Student: The target is an antitoxin SocA-like Panacea domain-containing protein from Acinetobacter.

Target sequence: MTKTYAAMDIANYIIWFANNSLELSITNLQLQKFLYFSYVEYLIGCNDRLFSDSIEKWQYGPVVPSVYHAFKDYGFFSISKPKEEFDVTFIDGRLQLIEKKFDPNLINSEFRVSSSIQKIINKWIEEDPFKMVEFTHKEPMWKDYEDRILSGERGLEYGDDEIKSFYQKESRSGLPF

Starting minibinder: MAEDRPPLDTEDQWRVGYEAWKRYLRLPGGERPTAREIRRFLRSRGVPREQAREMTRAFLEFIDRFGRKRR

Backbone model:
Amino acid sequence: MTKTYAAMDIANYIIWFANNSLELSITNLQLQKFLYFSYVEYLIGCNDRLFSDSIEKWQYGPVVPSVYHAFKDYGFFSISKPKEEFDVTFIDGRLQLIEKKFDPNLINSEFRVSSSIQKIINKWIEEDPFKMVEFTHKEPMWKDYEDRILSGERGLEYGDDEIKSFYQKESRSGLPF
Amino acid sequence: MAEDRPPLDTEDQWRVGYEAWKRYLRLPGGERPTAREIRRFLRSRGVPREQAREMTRAFLEFIDRFGRKRR
Repeated sequence: MTKTYAAMDIANYIIWFANNSLELSITNLQLQKFLYFSYVEYLIGCNDRLFSDSIEKWQYGPVVPSVYHAFKDYGFFSISKPKEEFDVTFIDGRLQLIEKKFDPNLINSEFRVSSSIQKIINKWIEEDPFKMVEFTHKEPMWKDYEDRILSGERGLEYGDDEIKSFYQKESRSGLPF
Repeated sequence: MAEDRPPLDTEDQWRVGYEAWKRYLRLPGGERPTAREIRRFLRSRGVPREQAREMTRAFLEFIDRFGRKRR
């Protein structure tokens, strides 16, 4: 049975793994690149979509806007912990907001998913995030749209077919994976 | 002058951060910039005084983590 996640669940897993397994913090910019490369790795390696959210072509490469906005208050600074979520429940006839802590077993229970994400994090966590941006700028999926992106056009998305076309045709030698 | 400007949002902070990175870090072998040099550069790009101080600290941490100290 194929499971496709919300990108926010994957983002929280990435932050959790960096913090707890690697004792490192990441920025929103790093998070966006990890989301993209994890999505690519899973798409190419497992032929499934990692998450349902759109990946858009922005000035600084691929961005998942839903996750970007969730962490935008951090700016250039490191994200301290996974994003808090809330459930709505009924207790004694009243609506209650109950804090929902992130549970990494949401992802860890699916080895092919967790291993794809961890591979990307381990590969890139010590790499310069602006070099990750420049790598994405060289990909045809971004470069062919450069003039439109830089002119401010919004809503340009990375598609699964264009990702597969590029990454399945390229030699794995010299790729960021 | 600095107090008249709103703080940069995240995307604008990324823009200015990338410009600083290109100036100081992209090519190997440069000297590590000082806090004063980083703050002056950020201010020249329109970053308000207090935000420039904060971003300078973040950029120095970036250099410590990703910078090449010997090249």

All structures and outcomes here are predictions, with no binding measurements behind them.

The first trial is F59I, in binder helix 3, where the phenylalanine rests against the target's F76. Does it compromise binding?

Tutor: Yes, predicted binding is compromised. Isoleucine still reaches F76, but the binder's W21 and F62 lose contact with the target's K131 and D128, respectively. A flat ring may support the surrounding packing better than a branched chain.

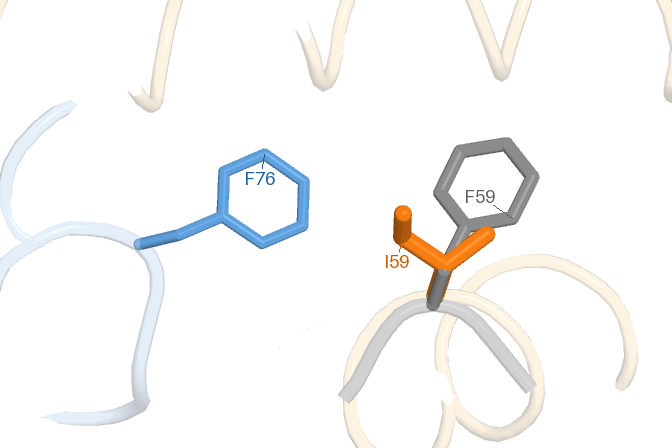
F59I beside target F76, with the old side chain gray, the new one orange and target residues blue. Only one of the repeated predictions is pictured each time, with dashes for its possible hydrogen bonds; some don't hold up in repeat predictions, and the text doesn't count them.

Student: Binder F66, also in helix 3, lies along the target's loop from E126 to P129. Should I prioritize F66L when choosing which binders to make?

Tutor: No, predicted binding falls sharply. The complex cannot be modelled reliably, so leucine's contacts are unknown. It may be too small to cover that loop as the ring does.

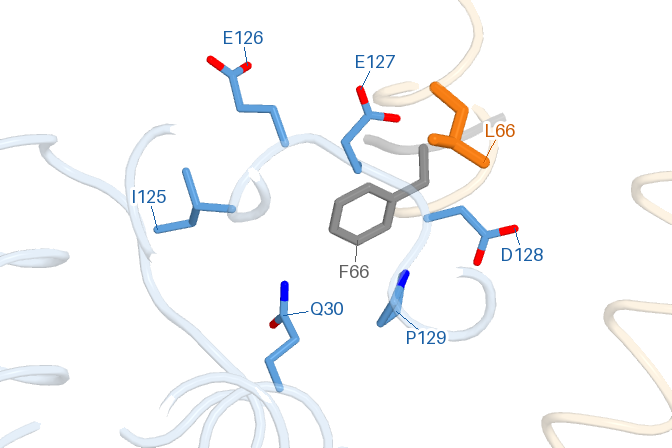
F66L with target Q30 and I125 through P129.

Student: Binder Q13, in helix 1, touches the target's G75 and hydrogen-bonds to its F76 backbone. If the parent sequence acquires Q13K+F66Y, which way would binding move?

Tutor: Far downward, most likely. Again the binder's placement is uncertain. Lysine might disrupt the backbone bond, or tyrosine's hydroxyl might crowd the loop, but this trial cannot separate them.

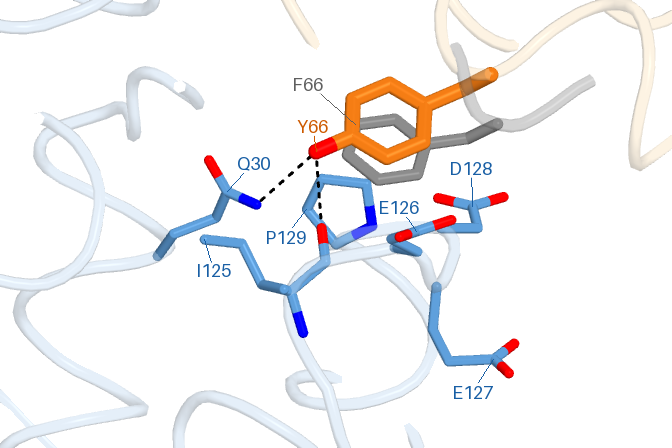
F66Y with target Q30 and I125 through P129.

Student: R15, in binder helix 1, leans on the target's Y60. Is binding enhanced by R15I?

Tutor: No, it is greatly diminished in the prediction. Isoleucine keeps Y60 and adds the target's Q59, while binder W21 and F62 slip as they do with F59I. The contacts don't explain so large a drop, though a long, polar side chain may suit this spot better.

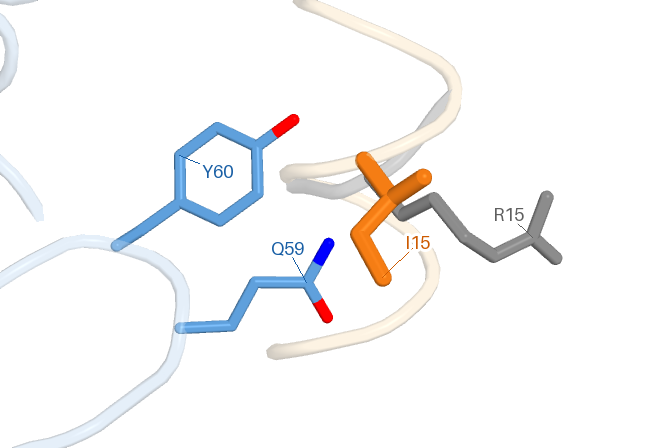
R15I with target Q59 and Y60.

Student: Binder Y18, in helix 1, touches the target's Y60 and F130 and hydrogen-bonds to its E134. Binder A58, in helix 3, meets target F77. Tell me if Y18R+A58V compromises binding.

Tutor: Yes, severely, according to the prediction. Arginine keeps Y60 and F130 but misses E134 despite its opposite charge, and binder W21 loses the target's K131 and E134. Valine adds target F76. The lost hold on E134 is a plausible cause, although valine may contribute.

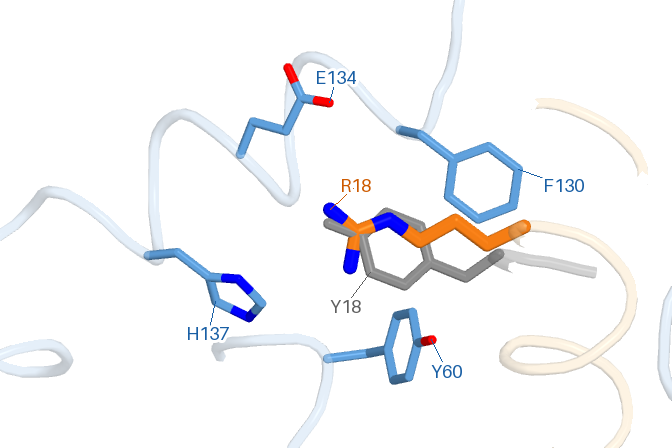
Y18R with target Y60, F130, E134 and H137.

Student: R26, in a binder loop, forms a salt bridge with target E134, and E54, in binder helix 3, touches target F77. Should I prioritize R26I+E54R?

Tutor: No, expect much weaker binding. Isoleucine finds no lasting partner, while the new arginine still touches F77. Removing the salt bridge could explain it, but the simultaneous charge reversal at 54 could matter too.

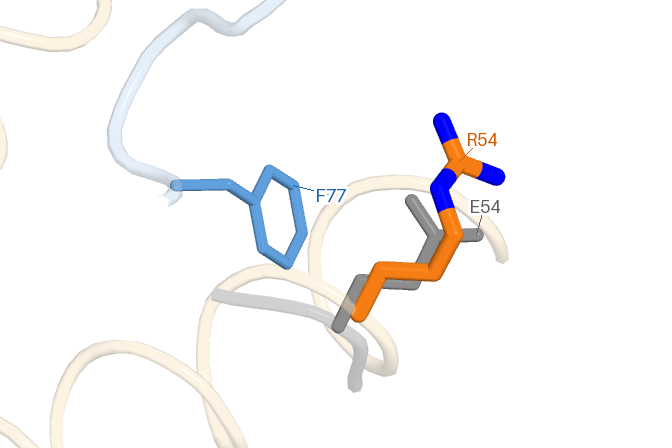
E54R beside target F77.

Student: E11, in binder helix 1, lies against target W58, and its backbone hydrogen-bonds to target Y68. Binder F59 still meets target F76. Where would E11N+F59L move binding?

Tutor: Steeply downward, most likely. The shorter, neutral asparagine retains the backbone bond but loses W58, while leucine keeps F76. Both lost reach at 11 and the missing ring at 59 could be responsible.

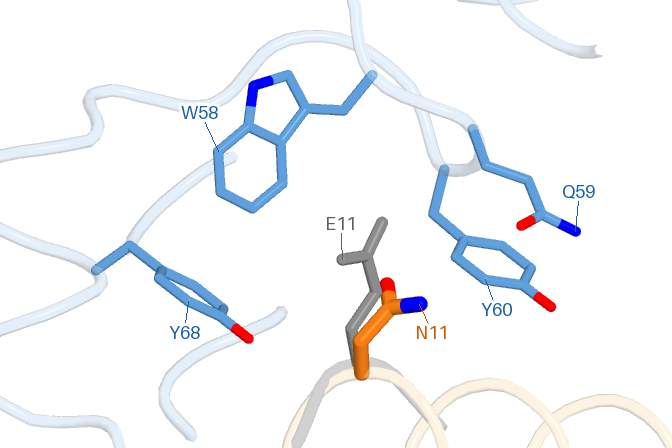
E11N with target W58, Q59, Y60 and Y68.

Student: Y18M+F66Y replaces the binder rings facing the target's E134 and its E126 to P129 loop. Is binding enhanced?

Tutor: No, predicted binding is far weaker. Tyrosine keeps the loop contacts and adds hydrogen bonds to the target's Q30 and I125 backbone. Methionine gains target V133 but has no hydroxyl for E134, which binder W21 also loses. The new bonds may not repay those losses, or the cost of taking tyrosine's hydroxyl out of water.

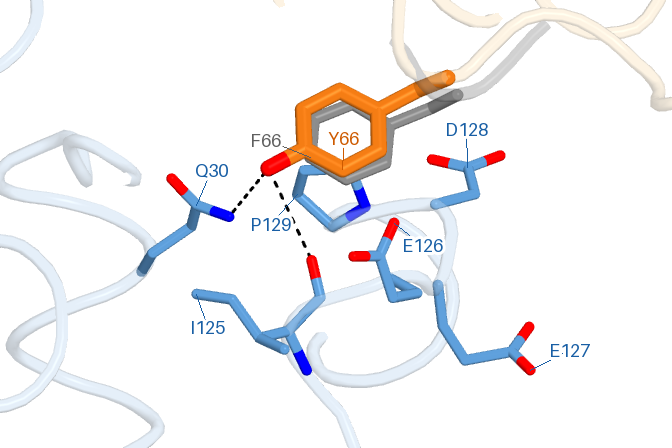
F66Y with target Q30 and I125 through P129.

Student: Does F66M alone, replacing the ring along that target loop, compromise binding?

Tutor: Yes, heavily, in the model. Methionine reaches only D128 of the loop, and the binder's E11 loses its backbone bond to target Y68. A narrow, flexible chain seems a poor replacement for a broad ring.

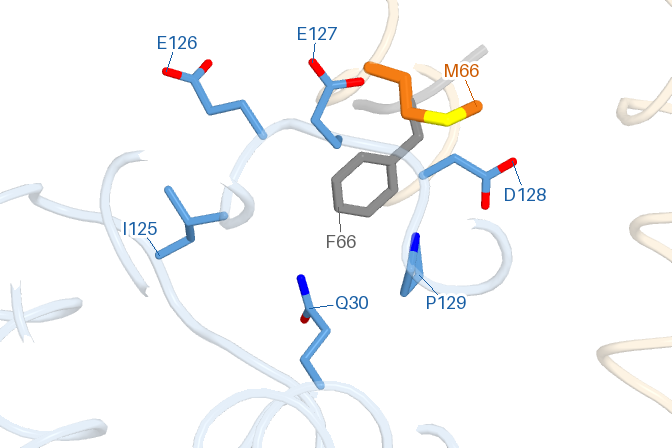
F66M with target Q30 and I125 through P129.

Student: Binder Q13 bonds to the target's F76 backbone, while R68, in a binder loop, has no regular target partner. Should I prioritize Q13R+R68Y?

Tutor: No, predicted binding drops steeply, and no dependable arrangement emerges. This echoes the trial containing Q13K, so a long, positive residue may fit badly at 13, but neither substitution appears alone.

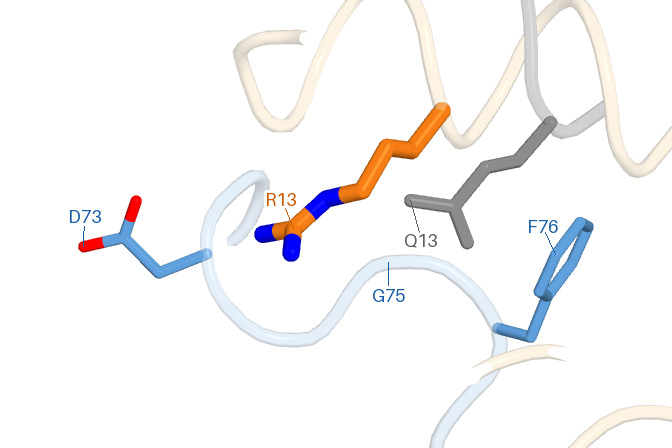
Q13R with target D73, G75 and F76.

Student: G17, in binder helix 1, only grazes the target's F76 and F130. Which way would G17M move binding?

Tutor: Upward, most likely, and G17M joins the parent sequence. Methionine nestles against both rings, probably filling a hydrophobic gap, and it also favors a helix more than glycine does. Binder F59 loses target F76, and binder T10 loses its bond to the target's G75 backbone. That bond also vanishes in several weaker variants, so its loss says little about the outcome.

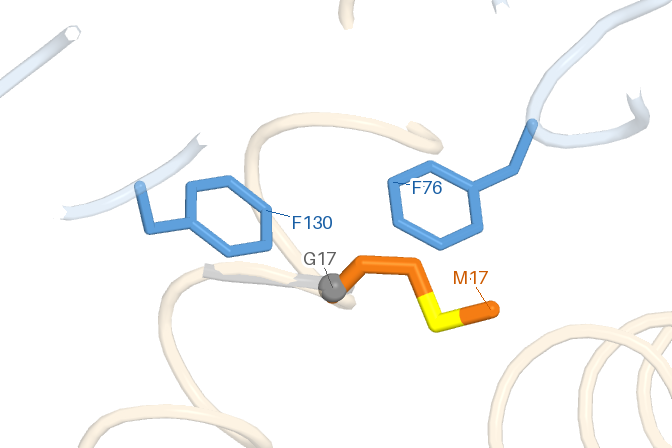
G17M with target F76 and F130.

Student: T10, in binder helix 1, touches the target's Y68 and G75 and hydrogen-bonds to its K72 backbone. Binder F66 still covers the target loop. Is binding enhanced by T10H+F66R?

Tutor: No, the predicted loss is large. Histidine keeps only G75, and the binder's E11 and W14 lose their holds on target Y68. Arginine merely brushes the target's E126 and D128. That acidic loop may need a flat surface more than an opposite charge, though both sites deteriorate together.

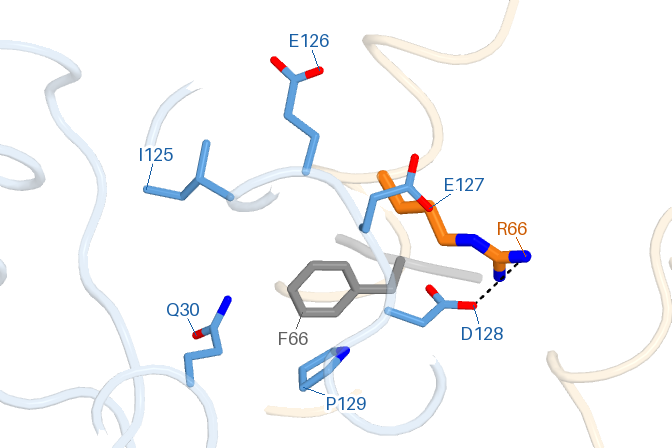
F66R with target Q30 and I125 through P129.

Student: In binder helix 3, M55 has no consistent target contact, while F62 now touches the target's F76, D128, P129 and F130. Tell me if M55L+F62Y compromises binding.

Tutor: It doesn't; it strengthens predicted binding, and both substitutions enter the parent sequence. Tyrosine preserves the ring's contacts and adds hydrogen bonds to D128 and the F130 backbone. Leucine just skims the target's F76 and F77. A well-placed hydroxyl is the likelier explanation, but leucine's share is unresolved.

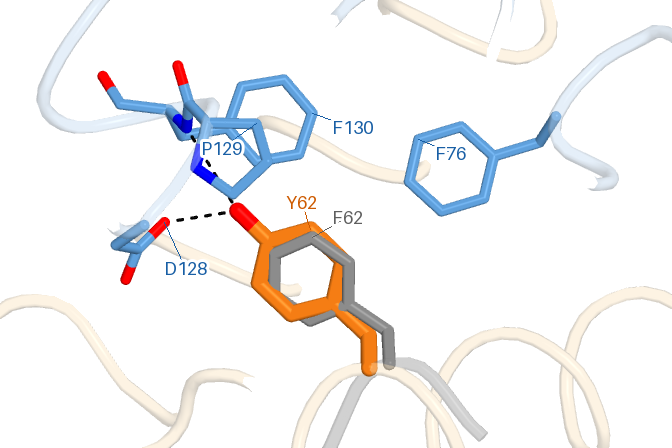
F62Y with target F76, D128, P129 and F130.

Student: In this parent sequence, F66 still spans the target's E126 to P129. Should I prioritize F66M here?

Tutor: No, predicted binding falls, though less steeply than before. Methionine again keeps only D128, and binder R65 loses its bond to the target's I125 backbone. The added contacts elsewhere may cushion the loss of the ring.

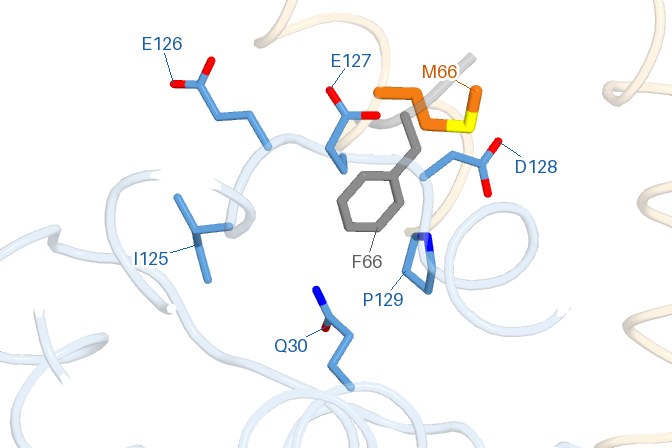
F66M with target Q30 and I125 through P129.

Student: Binder Y62 bonds to the target's D128 and F130, with binder F66 alongside on the loop. Where would Y62W+F66A take binding?

Tutor: A long way down, most likely. Tryptophan loses those hydrogen bonds and touches only target P129, while alanine hardly reaches the loop. Binder R65 again lets go of target I125. Extra bulk at 62 apparently cannot make up for the combined losses.

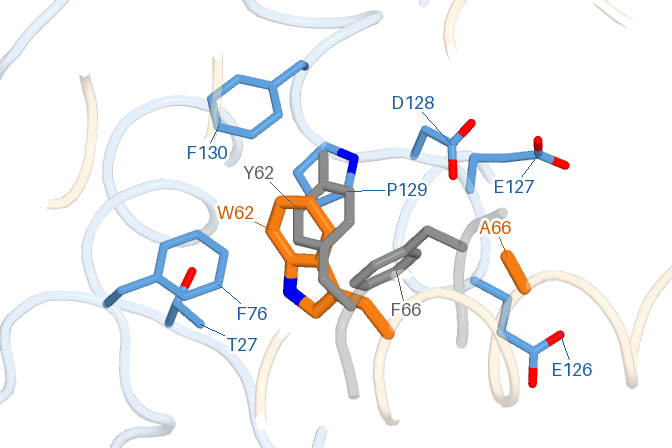
Y62W+F66A with target T27, F76 and E126 through F130.

Student: Binder R15 and Y18 both touch target Y60, and Y18 also reaches the target's F130 and E134. Is binding enhanced by R15Q+Y18Q?

Tutor: No, it is predicted to diminish. Both glutamines touch Y60, and Q18 hydrogen-bonds to it, but Q18 misses E134. Binder M17 loses F130, and binder W21 loses the target's K131 and E134. Every replacement at 18 shares that W21 loss, suggesting that tyrosine steadies its neighbor, although each comes with another substitution.

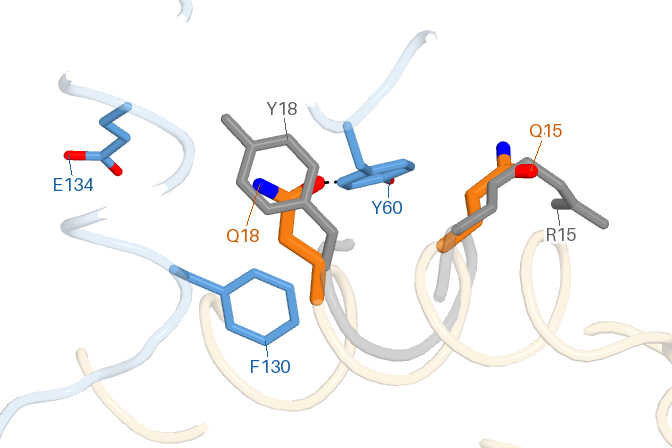
R15Q+Y18Q with target Y60, F130 and E134.

Student: Binder A58 sits against target F77, and binder Y62 links the target's F76 with D128 through F130. Does A58F+Y62H compromise binding?

Tutor: Yes, computed binding weakens. Phenylalanine adds the target's T27 and F76. Histidine keeps the D128 bond but loses F76 and the F130 backbone bond, and binder M17 comes away from F130. Histidine may be too short, or the new ring at 58 may displace its neighbors.

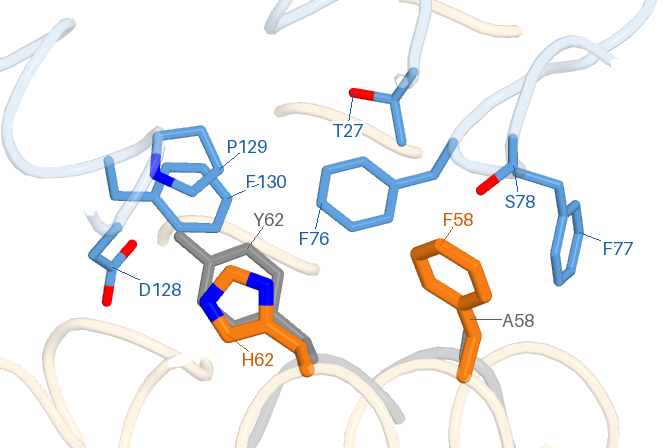
A58F+Y62H with target T27, F76 through S78 and D128 through F130.

Student: Binder T10 bonds to the target's K72 backbone, and binder M17 touches the target's F76 and F130. Should I prioritize T10W+M17Y?

Tutor: No, predicted binding falls a long way. Tryptophan spreads over the target's Y68, K72, D73 and G75 but forfeits the backbone bond, while tyrosine keeps both phenylalanines. Binder E11 loses its bond to Y68, and binder Q13 loses G75. Either bulky ring could be nudging helix 1 out of position.

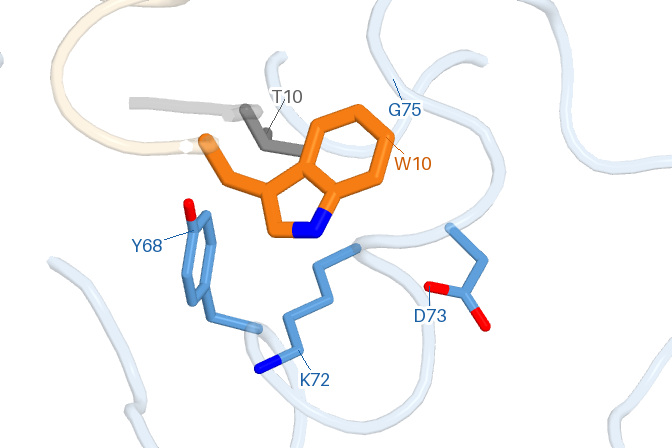
T10W with target Y68, K72, D73 and G75.

Student: Which design is best overall?

Tutor: The one carrying G17M+M55L+F62Y. Its predicted binding is far better than the starting design's, and its interface is modelled with confidence.

Final sequence: MAEDRPPLDTEDQWRVMYEAWKRYLRLPGGERPTAREIRRFLRSRGVPREQARELTRAFLEYIDRFGRKRR

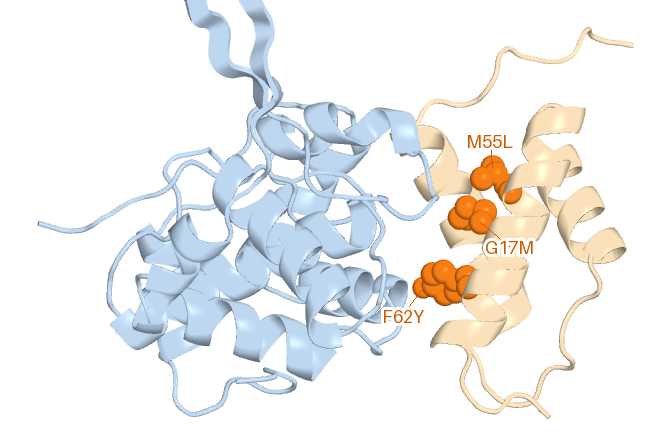
The final complex, with the target pale blue, the binder pale orange and side chains that differ from the start as orange spheres.

Student: What does this target want from a binder?

Tutor: The predictions favor hydrophobic packing around the target's F76 and F130, edged by well-placed polar bonds. On the binder, that means methionine at 17, tyrosine at 62 to bond with target D128 and the F130 backbone, and phenylalanine at 66 across the target loop. Leucine at 55 accompanies a gain, with its own role uncertain.

They also favor keeping binder Y18 and R26 for target E134, R15 beside target Y60, and the ring at 59. Binder T10, E11 and Q13 supply backbone hydrogen bonds, and in the final model E11 forms a salt bridge with target R154. Binder W14 and W21 make broad aromatic contacts and R65 bonds to the target's backbone, but no trial varies them.

The clearest things to avoid are leucine or methionine at 66 and isoleucine at 15 or 59. Paired substitutions also caution against bulky rings at 10, positive charge at 13 and giving up the bonds to target E134.